The target was a DUF3887 domain-containing protein from Acinetobacter sp. ANC 3832: MPLSACEKIKDTILNKLEAQIPESSTAQNEKAEQLYHAVIQRDIGNIHTLVGPNIRVELDQKPDVLKAVFEILPNYEAKNPSIVMTMKAIEPPLGKVTKIGYKYDYPNQPILFSVVYKGHDGGDEIVGFWVQPL

The starting binder was a nanobody, numbered here sequentially along its chain: EVQLVESGGGTVQPGGSLRLSCEVSGTDFFILIMGWDRQAPGKQRELVATIRFDGITNYADSVKGRFAISRDKDKNTVYLEMNNLKPEDTAVYYCDVQVWGGYFIRAPHSWGQGTQVTVSS

Modelled complex:
């Protein structure tokens, strides 16, 4: 592939990702950061404070979910997280949701920290979250 | 749900080349990572190569310099160019796709049925 075509494709992809990013709200991003810090601190009490009531009960009933999260996400802070994915969806039984993927660049393993918010209106009620190694 | 269709396996002499393909189809998915694993008889499944959505590649030491992974973003297809093949590369090769979802804890990976690669003199 010619260099100019490769550069054009790269620029197009970056523009599409940036265009999707403006659909996140400041409230959402601030709450995701608070949740991220609660998770790296293994602060289960604060995690429950930050998530919505529907998932709070589920996390109490399924402690293995948090154990899996703790096994993937290190217990120390990564530098310069960035939003790399956004999606508005309708997911029964939750209904309208906004999904946002925050990339945390750990030295040997970047981690995608995904947060699911209720609605499509920029609200910050967290109805799900998970981590994936990249 | 995603479906994976693998192709390109076969039998080749040592030093030969093969190109594996994996086409990913389905609805309502974003692909984070595409790649290939392999499993030889009596051995554990091992990672061969991956390519991330942002183009970053990773290779097992045993194939670095001989194999090249690439992706056709328009077709959701991943390729593995395998050159200078050796008898130890004989294995079933599996396409491996990790999709993005806020509930990925339920279904983070999909694997294909596998395609046989045999390197024999």
């Amino acid at each position: 592939m010619p260099l100019s075509a490769c550069e054009k494709i790269k620029d197009t992809i970056l523009n599409k990702l940036e265009a999707q990013i403006p659909e996140s709200s400041t409230a959402q991003n601030e709450k995701a950061e608070q949740l991220y810090h609660a998770v790296i601190q293994r602060d289960i009490g604060n995690i429950h404070t930050l998530v919505g009531p529907n998932i709070r009960v589920e996390l109490d009933q399924k402690p293995d979910v948090l154990k899996a999260v703790f096994e993937i996400l290190p217990n120390y802070e990564a530098k310069n997280p960035s939003i790399v994915m956004t999606m508005k969806a309708i997911e029964p039984p939750l209904g309208k949701v906004t999904k946002i993927g925050y990339k945390y660049d750990y030295p040997n393993q970047p981690i995608l920290f995904s947060v699911v918010y209720k609605g499509h209106d920029g609200g910050d009620e967290i109805v799900g979250f998970w981590v994936q190694p990249l | 749900e995603v479906q994976l269709v693998e192709s390109g396996g076969g039998t080749v002499q040592p030093g030969g080349s093969l190109r594996l393909s994996c086409e990913v189809s389905g609805t309502d998915f974003f692909i984070l990572i595409m790649g290939w694993d392999r499993q030889a008889p009596g051995k554990q499944r091992e990672l061969v190569a991956t390519i991330r959505f942002d183009g970053i590649t990773n290779y097992a030491d045993s194939v670095k310099g001989r194999f090249a992974i690439s992706r056709d973003k328009d077709k959701n297809t991943v390729y593995l160019e395998m050159n200078n093949l050796k008898p130890e590369d004989t294995a079933v090769y599996y396409c491996d796709v990790q999709v993005w979802g806020g509930y990925f804890i339920r279904a983070p990976h999909s694997w294909g049925q596998g395609t046989q690669v045999t390197v024999s003199s």

The site lay mostly on the target's β-strands, with a helix and the C-terminal Leu134 at its margins. From the binder's CDR1 loop, Phe30 rested on target Met85 and Met87, while Leu32 and Ile33 met the target's C-terminal end. Phe53 of CDR2 touched target Val84. In CDR3, Trp100 spread across the strands, Tyr103 lay against target Leu94 and Val116, and Ile105 reached target Val65 and Trp130.

Each variant was made from the best design so far, called the reference, and compared with it; all mutations were in the binder. Every structure and outcome here was computed by a prediction model rather than measured, and real binding may differ.

The first variant, Phe53Leu with Phe104Leu and Ile105Leu, was predicted to be damaging. It altered the side chains that met target Val84, Val65 and Trp130, although Phe104 had only grazed that tryptophan. The model could not place the variant reliably, so its new contacts were unknown. Keeping all three positions hydrophobic was evidently not enough.

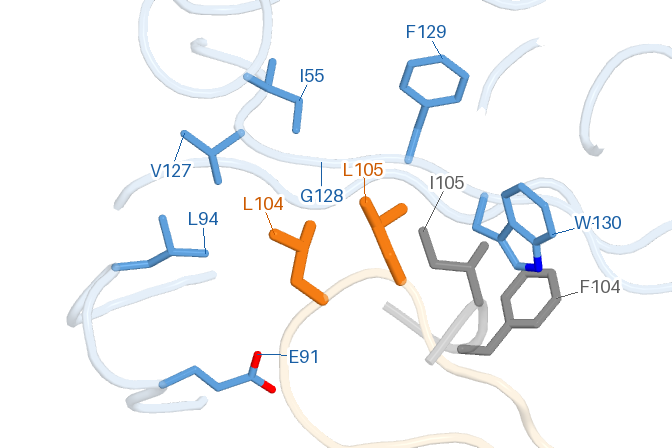
Overlay of Phe104Leu and Ile105Leu near target Ile55, Phe129 and Trp130, with old side chains gray, new ones orange and target residues blue. Only one of the repeated predictions is pictured each time, with dashes for its possible hydrogen bonds; the text goes by what most predictions agree on, which may be fewer bonds.

With Gly101Glu and Arg106Asn, both in CDR3, predicted affinity fell sharply. Binder Gly101 had lightly touched target Lys99 and Gln132, and Arg106 had no lasting partner. No dependable pose emerged. Glycine fits tight spaces and unusual backbone angles, so glutamate may have crowded or strained the loop, though its effect could not be separated from that of Arg106Asn.

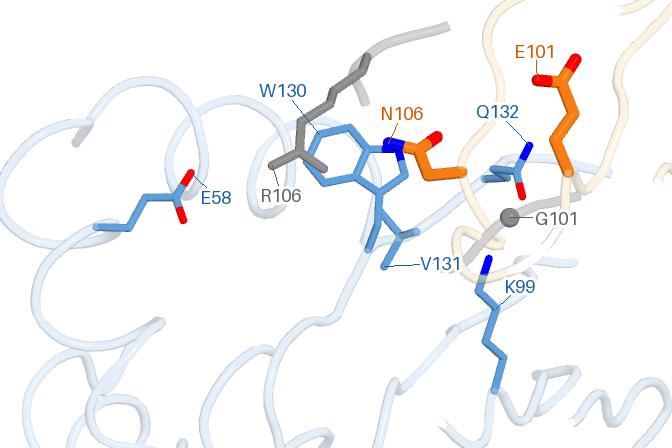
Overlay of Gly101Glu and Arg106Asn near target Glu58, Lys99, Trp130 and Gln132.

Ile33Leu, Phe53Met and Val99Ile together made the nanobody less likely to bind, by the model. Ile33 had leaned on target Leu134 and Phe53 on target Val84, while Val99 in CDR3 had hydrogen-bonded through its backbone to target Gln132. The variant's placement was uncertain, and the old contacts did not explain the cost of such mild substitutions.

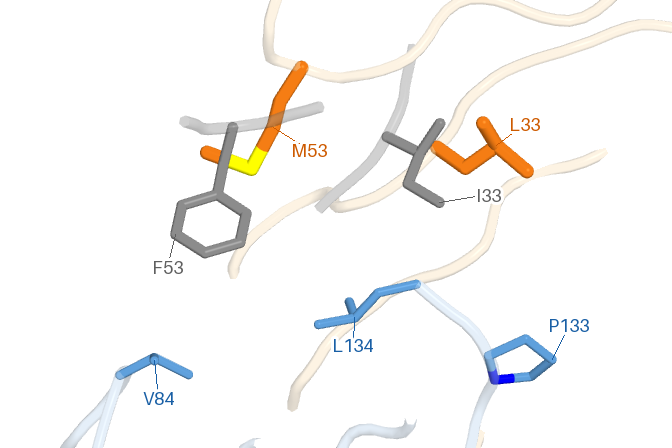
Phe53Met and Ile33Leu beside target Val84, Pro133 and Leu134.

The pairing of Arg52Ser and Phe104Pro was computed to be unfavorable. Both original residues had been peripheral, with Arg52 in CDR2 brushing target Pro110 and Leu134, and Phe104 brushing target Trp130. Proline restricts the backbone and lacks an amide hydrogen, which might have disturbed CDR3, but there was no trustworthy pose to check this against.

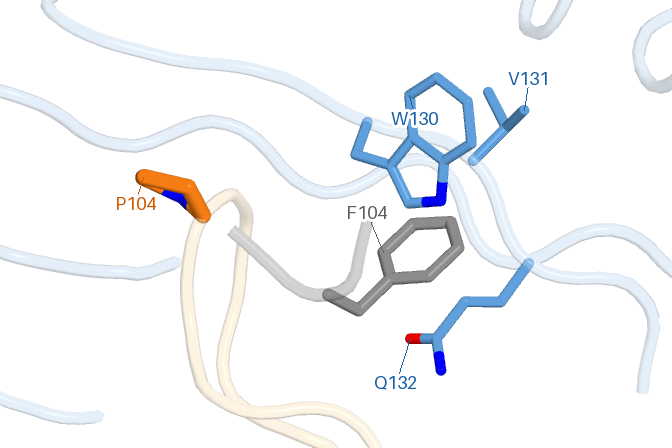
Overlay of Phe104Pro near target Trp130, Val131 and Gln132.

Leu32Asn with Trp100Asn was predicted to be severely damaging. Leu32 had nestled against target Leu112, Gln132 and Leu134. Trp100 had covered target Met85 to Met87 and Lys99 to Gly101, and hydrogen-bonded to target Ser114. The model found no convincing arrangement with the asparagines, plausibly because these small polar side chains could not replace so much nonpolar surface.

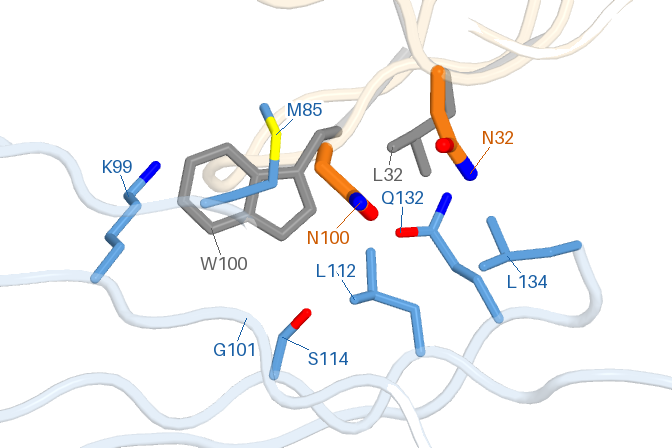
Overlay of Trp100Asn and Leu32Asn among target Met85, Lys99, Leu112, Ser114 and Leu134.

When Leu32His was combined with Phe104Leu, predicted affinity dropped steeply. Histidine put a polar ring where leucine had met target Leu112 and Leu134, a likely mismatch. The light contact of position 104 with target Trp130 was also at stake, however, and without a settled pose the loss could not be assigned to either mutation.

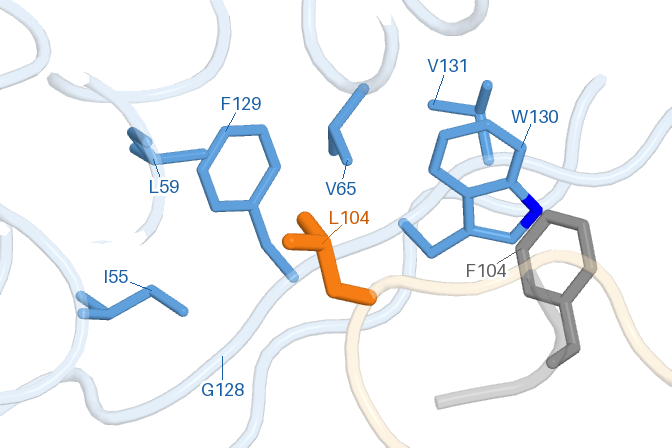
Overlay of Phe104Leu near target Ile55, Leu59, Val65, Phe129 and Trp130.

A variant carrying Leu32Phe, Phe53Leu and Gly101Ala was much less likely to bind, by the model. Its contacts could not be established. Position 32 stayed hydrophobic but grew bulkier where it had faced target Leu112 and Leu134, position 53 lost its ring by target Val84, and position 101 gained a methyl group. Crowding at 32 or 101 was one possible reading.

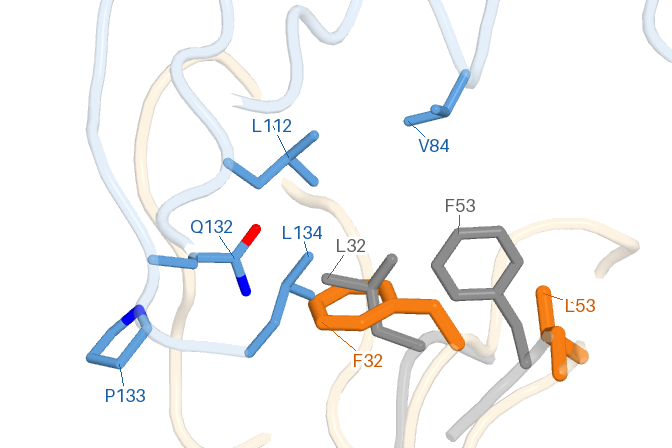
Overlay of Leu32Phe and Phe53Leu near target Val84, Leu112, Gln132 and Leu134.

Leu32Asn with Arg106Asn was computed to be strongly unfavorable. Again no reliable pose resulted. Of the two original residues, only Leu32 had held steady contacts, which pointed toward lost packing against the target's leucines. Yet Arg106Asn had also appeared in an earlier large loss, so an indirect effect on CDR3 remained possible.

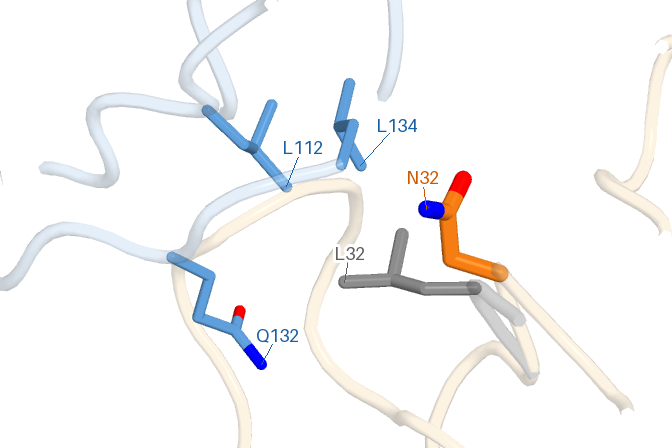
Overlay of Leu32Asn beside target Leu112, Gln132 and Leu134.

Arg52Asp and Phe104Met brought a large fall in predicted affinity. The first reversed a charge near target Pro110 and Leu134, and the second replaced a ring near target Trp130 with a flexible chain. Aspartate might have been repelled by the target's terminal carboxylate, but the faint old contacts and an unresolved new pose left the size of the loss unexplained.

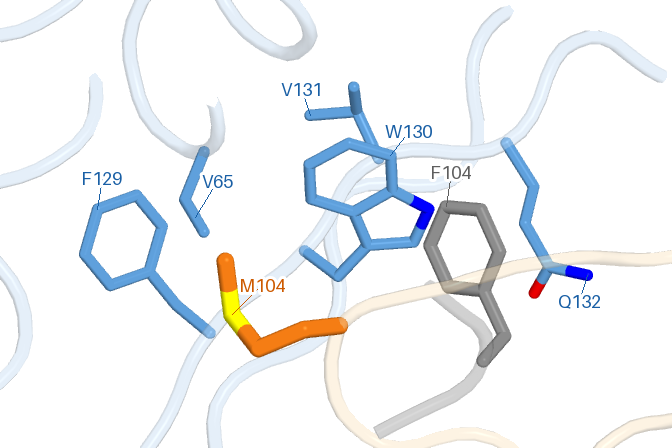
Overlay of Phe104Met near target Val65, Phe129, Trp130 and Gln132.

The combination of Phe30Tyr, Phe53Ile and Ile105Arg was predicted to be damaging. It added a hydroxyl where the binder had met target Met85 and Met87, reshaped the partner of target Val84, and put a positive charge where isoleucine had touched target Val65 and Trp130. Any of these could have mattered, and the model gave no firm placement. The starting design remained the reference.

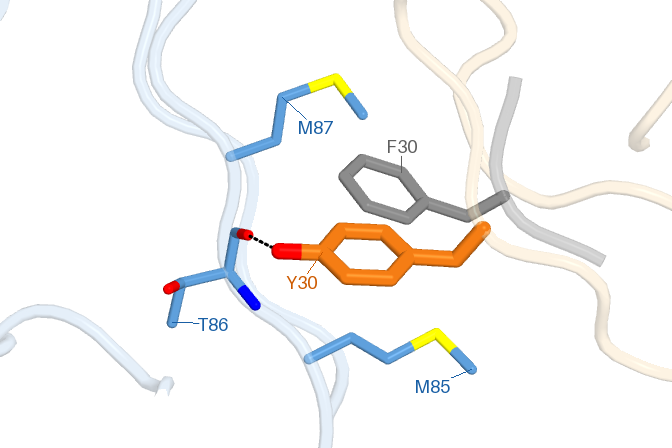
Phe30Tyr beside target Met85, Thr86 and Met87.

With Phe104Leu and Ile105Asp, predicted affinity rose sharply, and this variant became the reference. Where Phe104 had skimmed target Trp130, Leu104 settled into a hydrophobic patch formed by target Ile55, Leu59 and Val65, all helical, and Phe129 on a strand. Asp105 gave up isoleucine's packing and made a backbone hydrogen bond to target Trp130.

Further backbone hydrogen bonds appeared, from binder Trp100 to target Lys99, binder Gly101 to target Gln132, and binder Gly102 to the backbone of target Phe129, while Phe30 lost touch with target Met87. Phe104Leu had already appeared in two losing variants, so its context mattered. Perhaps aspartate, which favors water, vacated the area by target Val65 and let leucine enter, but the gain belonged to the pair.

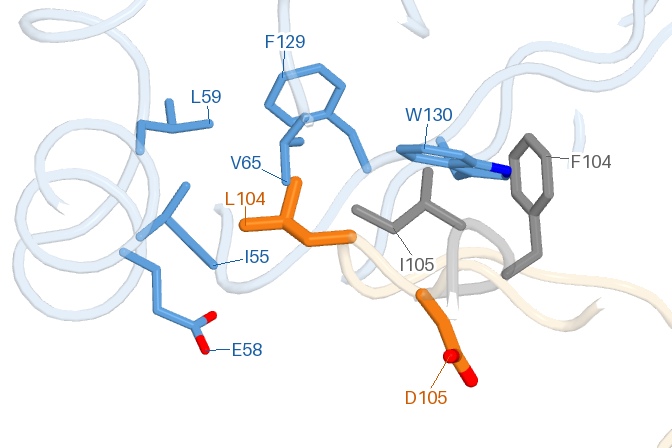
Overlay of Phe104Leu and Ile105Asp among target Ile55, Leu59, Val65, Phe129 and Trp130.

Leu32Ile, Ile33Lys and Gln98Asp were together predicted to be advantageous, and all were carried into the new reference. Ile32 kept the partners leucine had by then, target Met85, Leu112, Gln132 and Leu134, and Asp98 in CDR3 preserved a hydrogen bond to target Gln132. Lys33 still lay against target Leu134 but also hydrogen-bonded to its backbone. Lysine offers a nonpolar stem and a positive tip, a good match for a C-terminal leucine, though no variant isolated that contribution.

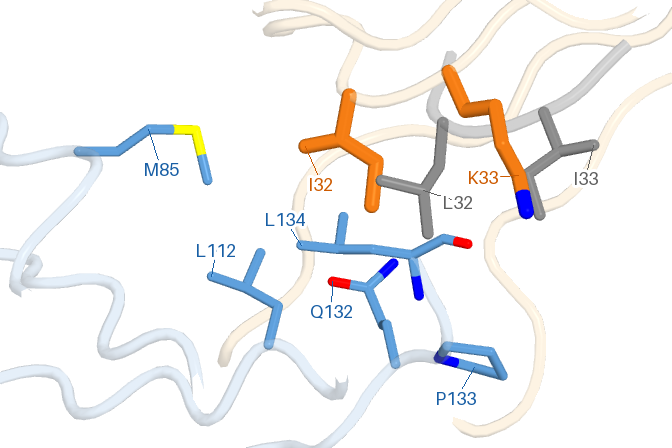
Leu32Ile and Ile33Lys beside target Met85, Leu112, Gln132 and Leu134.

Gly26Phe with Phe30Arg and Leu104Arg was computed to be highly unfavorable. In the reference, Leu104 had filled the hydrophobic patch, touched target Glu58 and Trp130, and shared a backbone hydrogen bond with target Phe129. Arg104 kept none of this, probably because burying a charge there is costly. Arg30 left target Met85 and only grazed Thr86 and Met87, while position 26 in CDR1 had no stable contact either way. The binder shifted, losing among other contacts the bond from Asp98 to target Gln132.

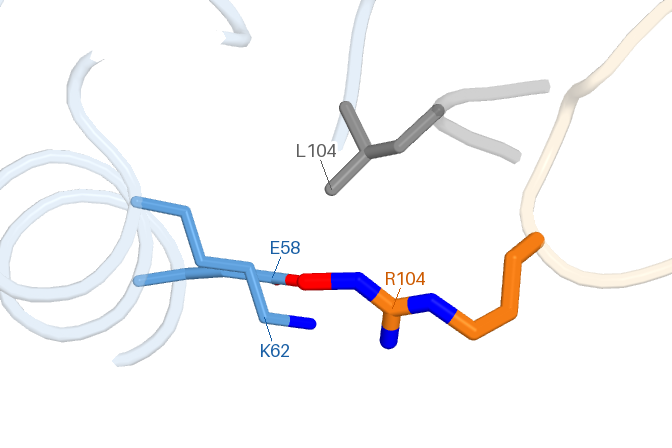
Overlay of Leu104Arg near target Glu58 and Lys62.

Asp28Ser in CDR1 and Pro108Ile in CDR3 left the nanobody far less likely to bind, by the model. Asp28 had lacked a regular partner, and Ser28 only brushed target Met87, Glu91 and Lys99. Ile108 lost proline's slight contact with target Gln132. The whole pose moved: Phe30 regained target Met87, but Ile32 lost target Met85, and neither Ile32 nor Lys33 packed against target Leu134 any longer. One or both original residues may have helped hold the loops in shape.

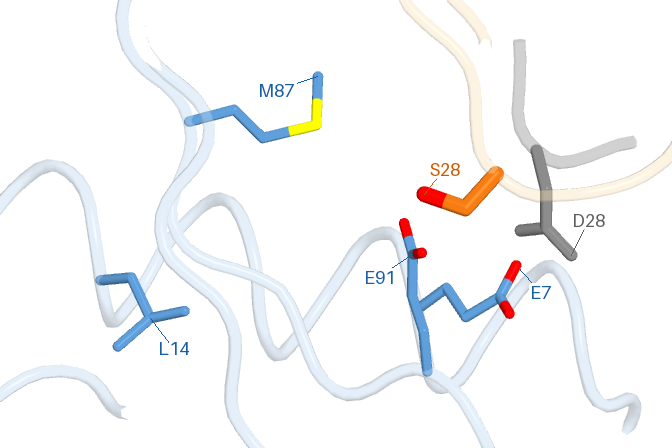
Asp28Ser with target Glu7, Leu14, Met87 and Glu91.

Asp98Glu with Trp100Leu was predicted to be tolerated, with essentially no change, so the reference was kept. Glu98 maintained the hydrogen bond to target Gln132. Leu100 lost tryptophan's hydrogen bonds and broad reach but packed against target Met85, Leu112 and Ser114. The backbone of binder Gly101 exchanged a bond to target Lys99 for one to Ser114, and Asp28 picked up target Ala89. These adjustments may have compensated for the missing ring.

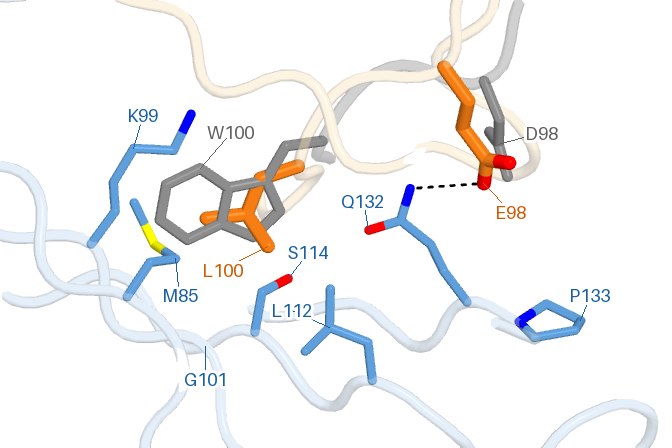
Trp100Leu and Asp98Glu among target Met85, Lys99, Leu112, Ser114 and Gln132.

The best design overall carried Leu32Ile, Ile33Lys, Gln98Asp, Phe104Leu and Ile105Asp. Its predicted affinity was far above that of the start, although the model was only moderately sure of the interface. Its sequence was: EVQLVESGGGTVQPGGSLRLSCEVSGTDFFIIKMGWDRQAPGKQRELVATIRFDGITNYADSVKGRFAISRDKDKNTVYLEMNNLKPEDTAVYYCDVDVWGGYLDRAPHSWGQGTQVTVSS

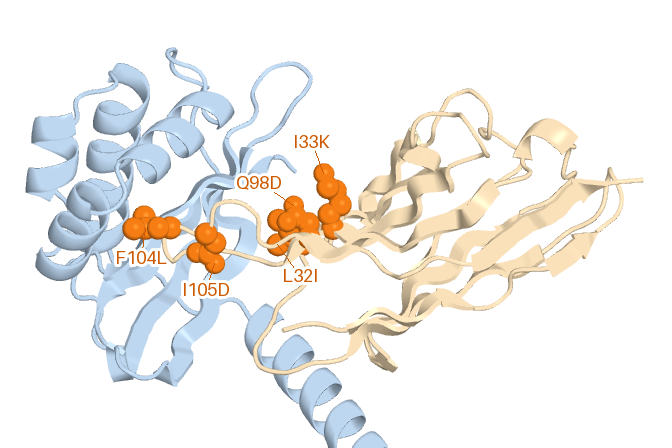
The whole final complex, with the target pale blue, the binder pale orange and side chains that differ from the start as orange spheres.

Against this target, the predictions favored a CDR3 whose backbone hydrogen-bonded to target Lys99, Phe129, Trp130 and Gln132, with glycines retained at binder positions 101 and 102. They favored leucine at 104, paired with aspartate at 105, to fill the patch between the target's helices and strands. Binder position 100 was served by a hydrophobic side chain, tryptophan or leucine, and position 98 by a hydrogen-bond partner for target Gln132. Near the target's C-terminus, the preferred combination was a branched aliphatic residue at binder position 32 and lysine at 33, with Phe30 and Phe53 retained against target Met85.

The changes to avoid, each seen only alongside other mutations, were polar or aromatic residues at binder position 32, larger residues at 101, arginine at 30 or 104, aspartate at 52 and asparagine at 106. The predictions also argued for care with binder Asp28 and Pro108, whose joint replacement was very costly even though they had hardly met the target.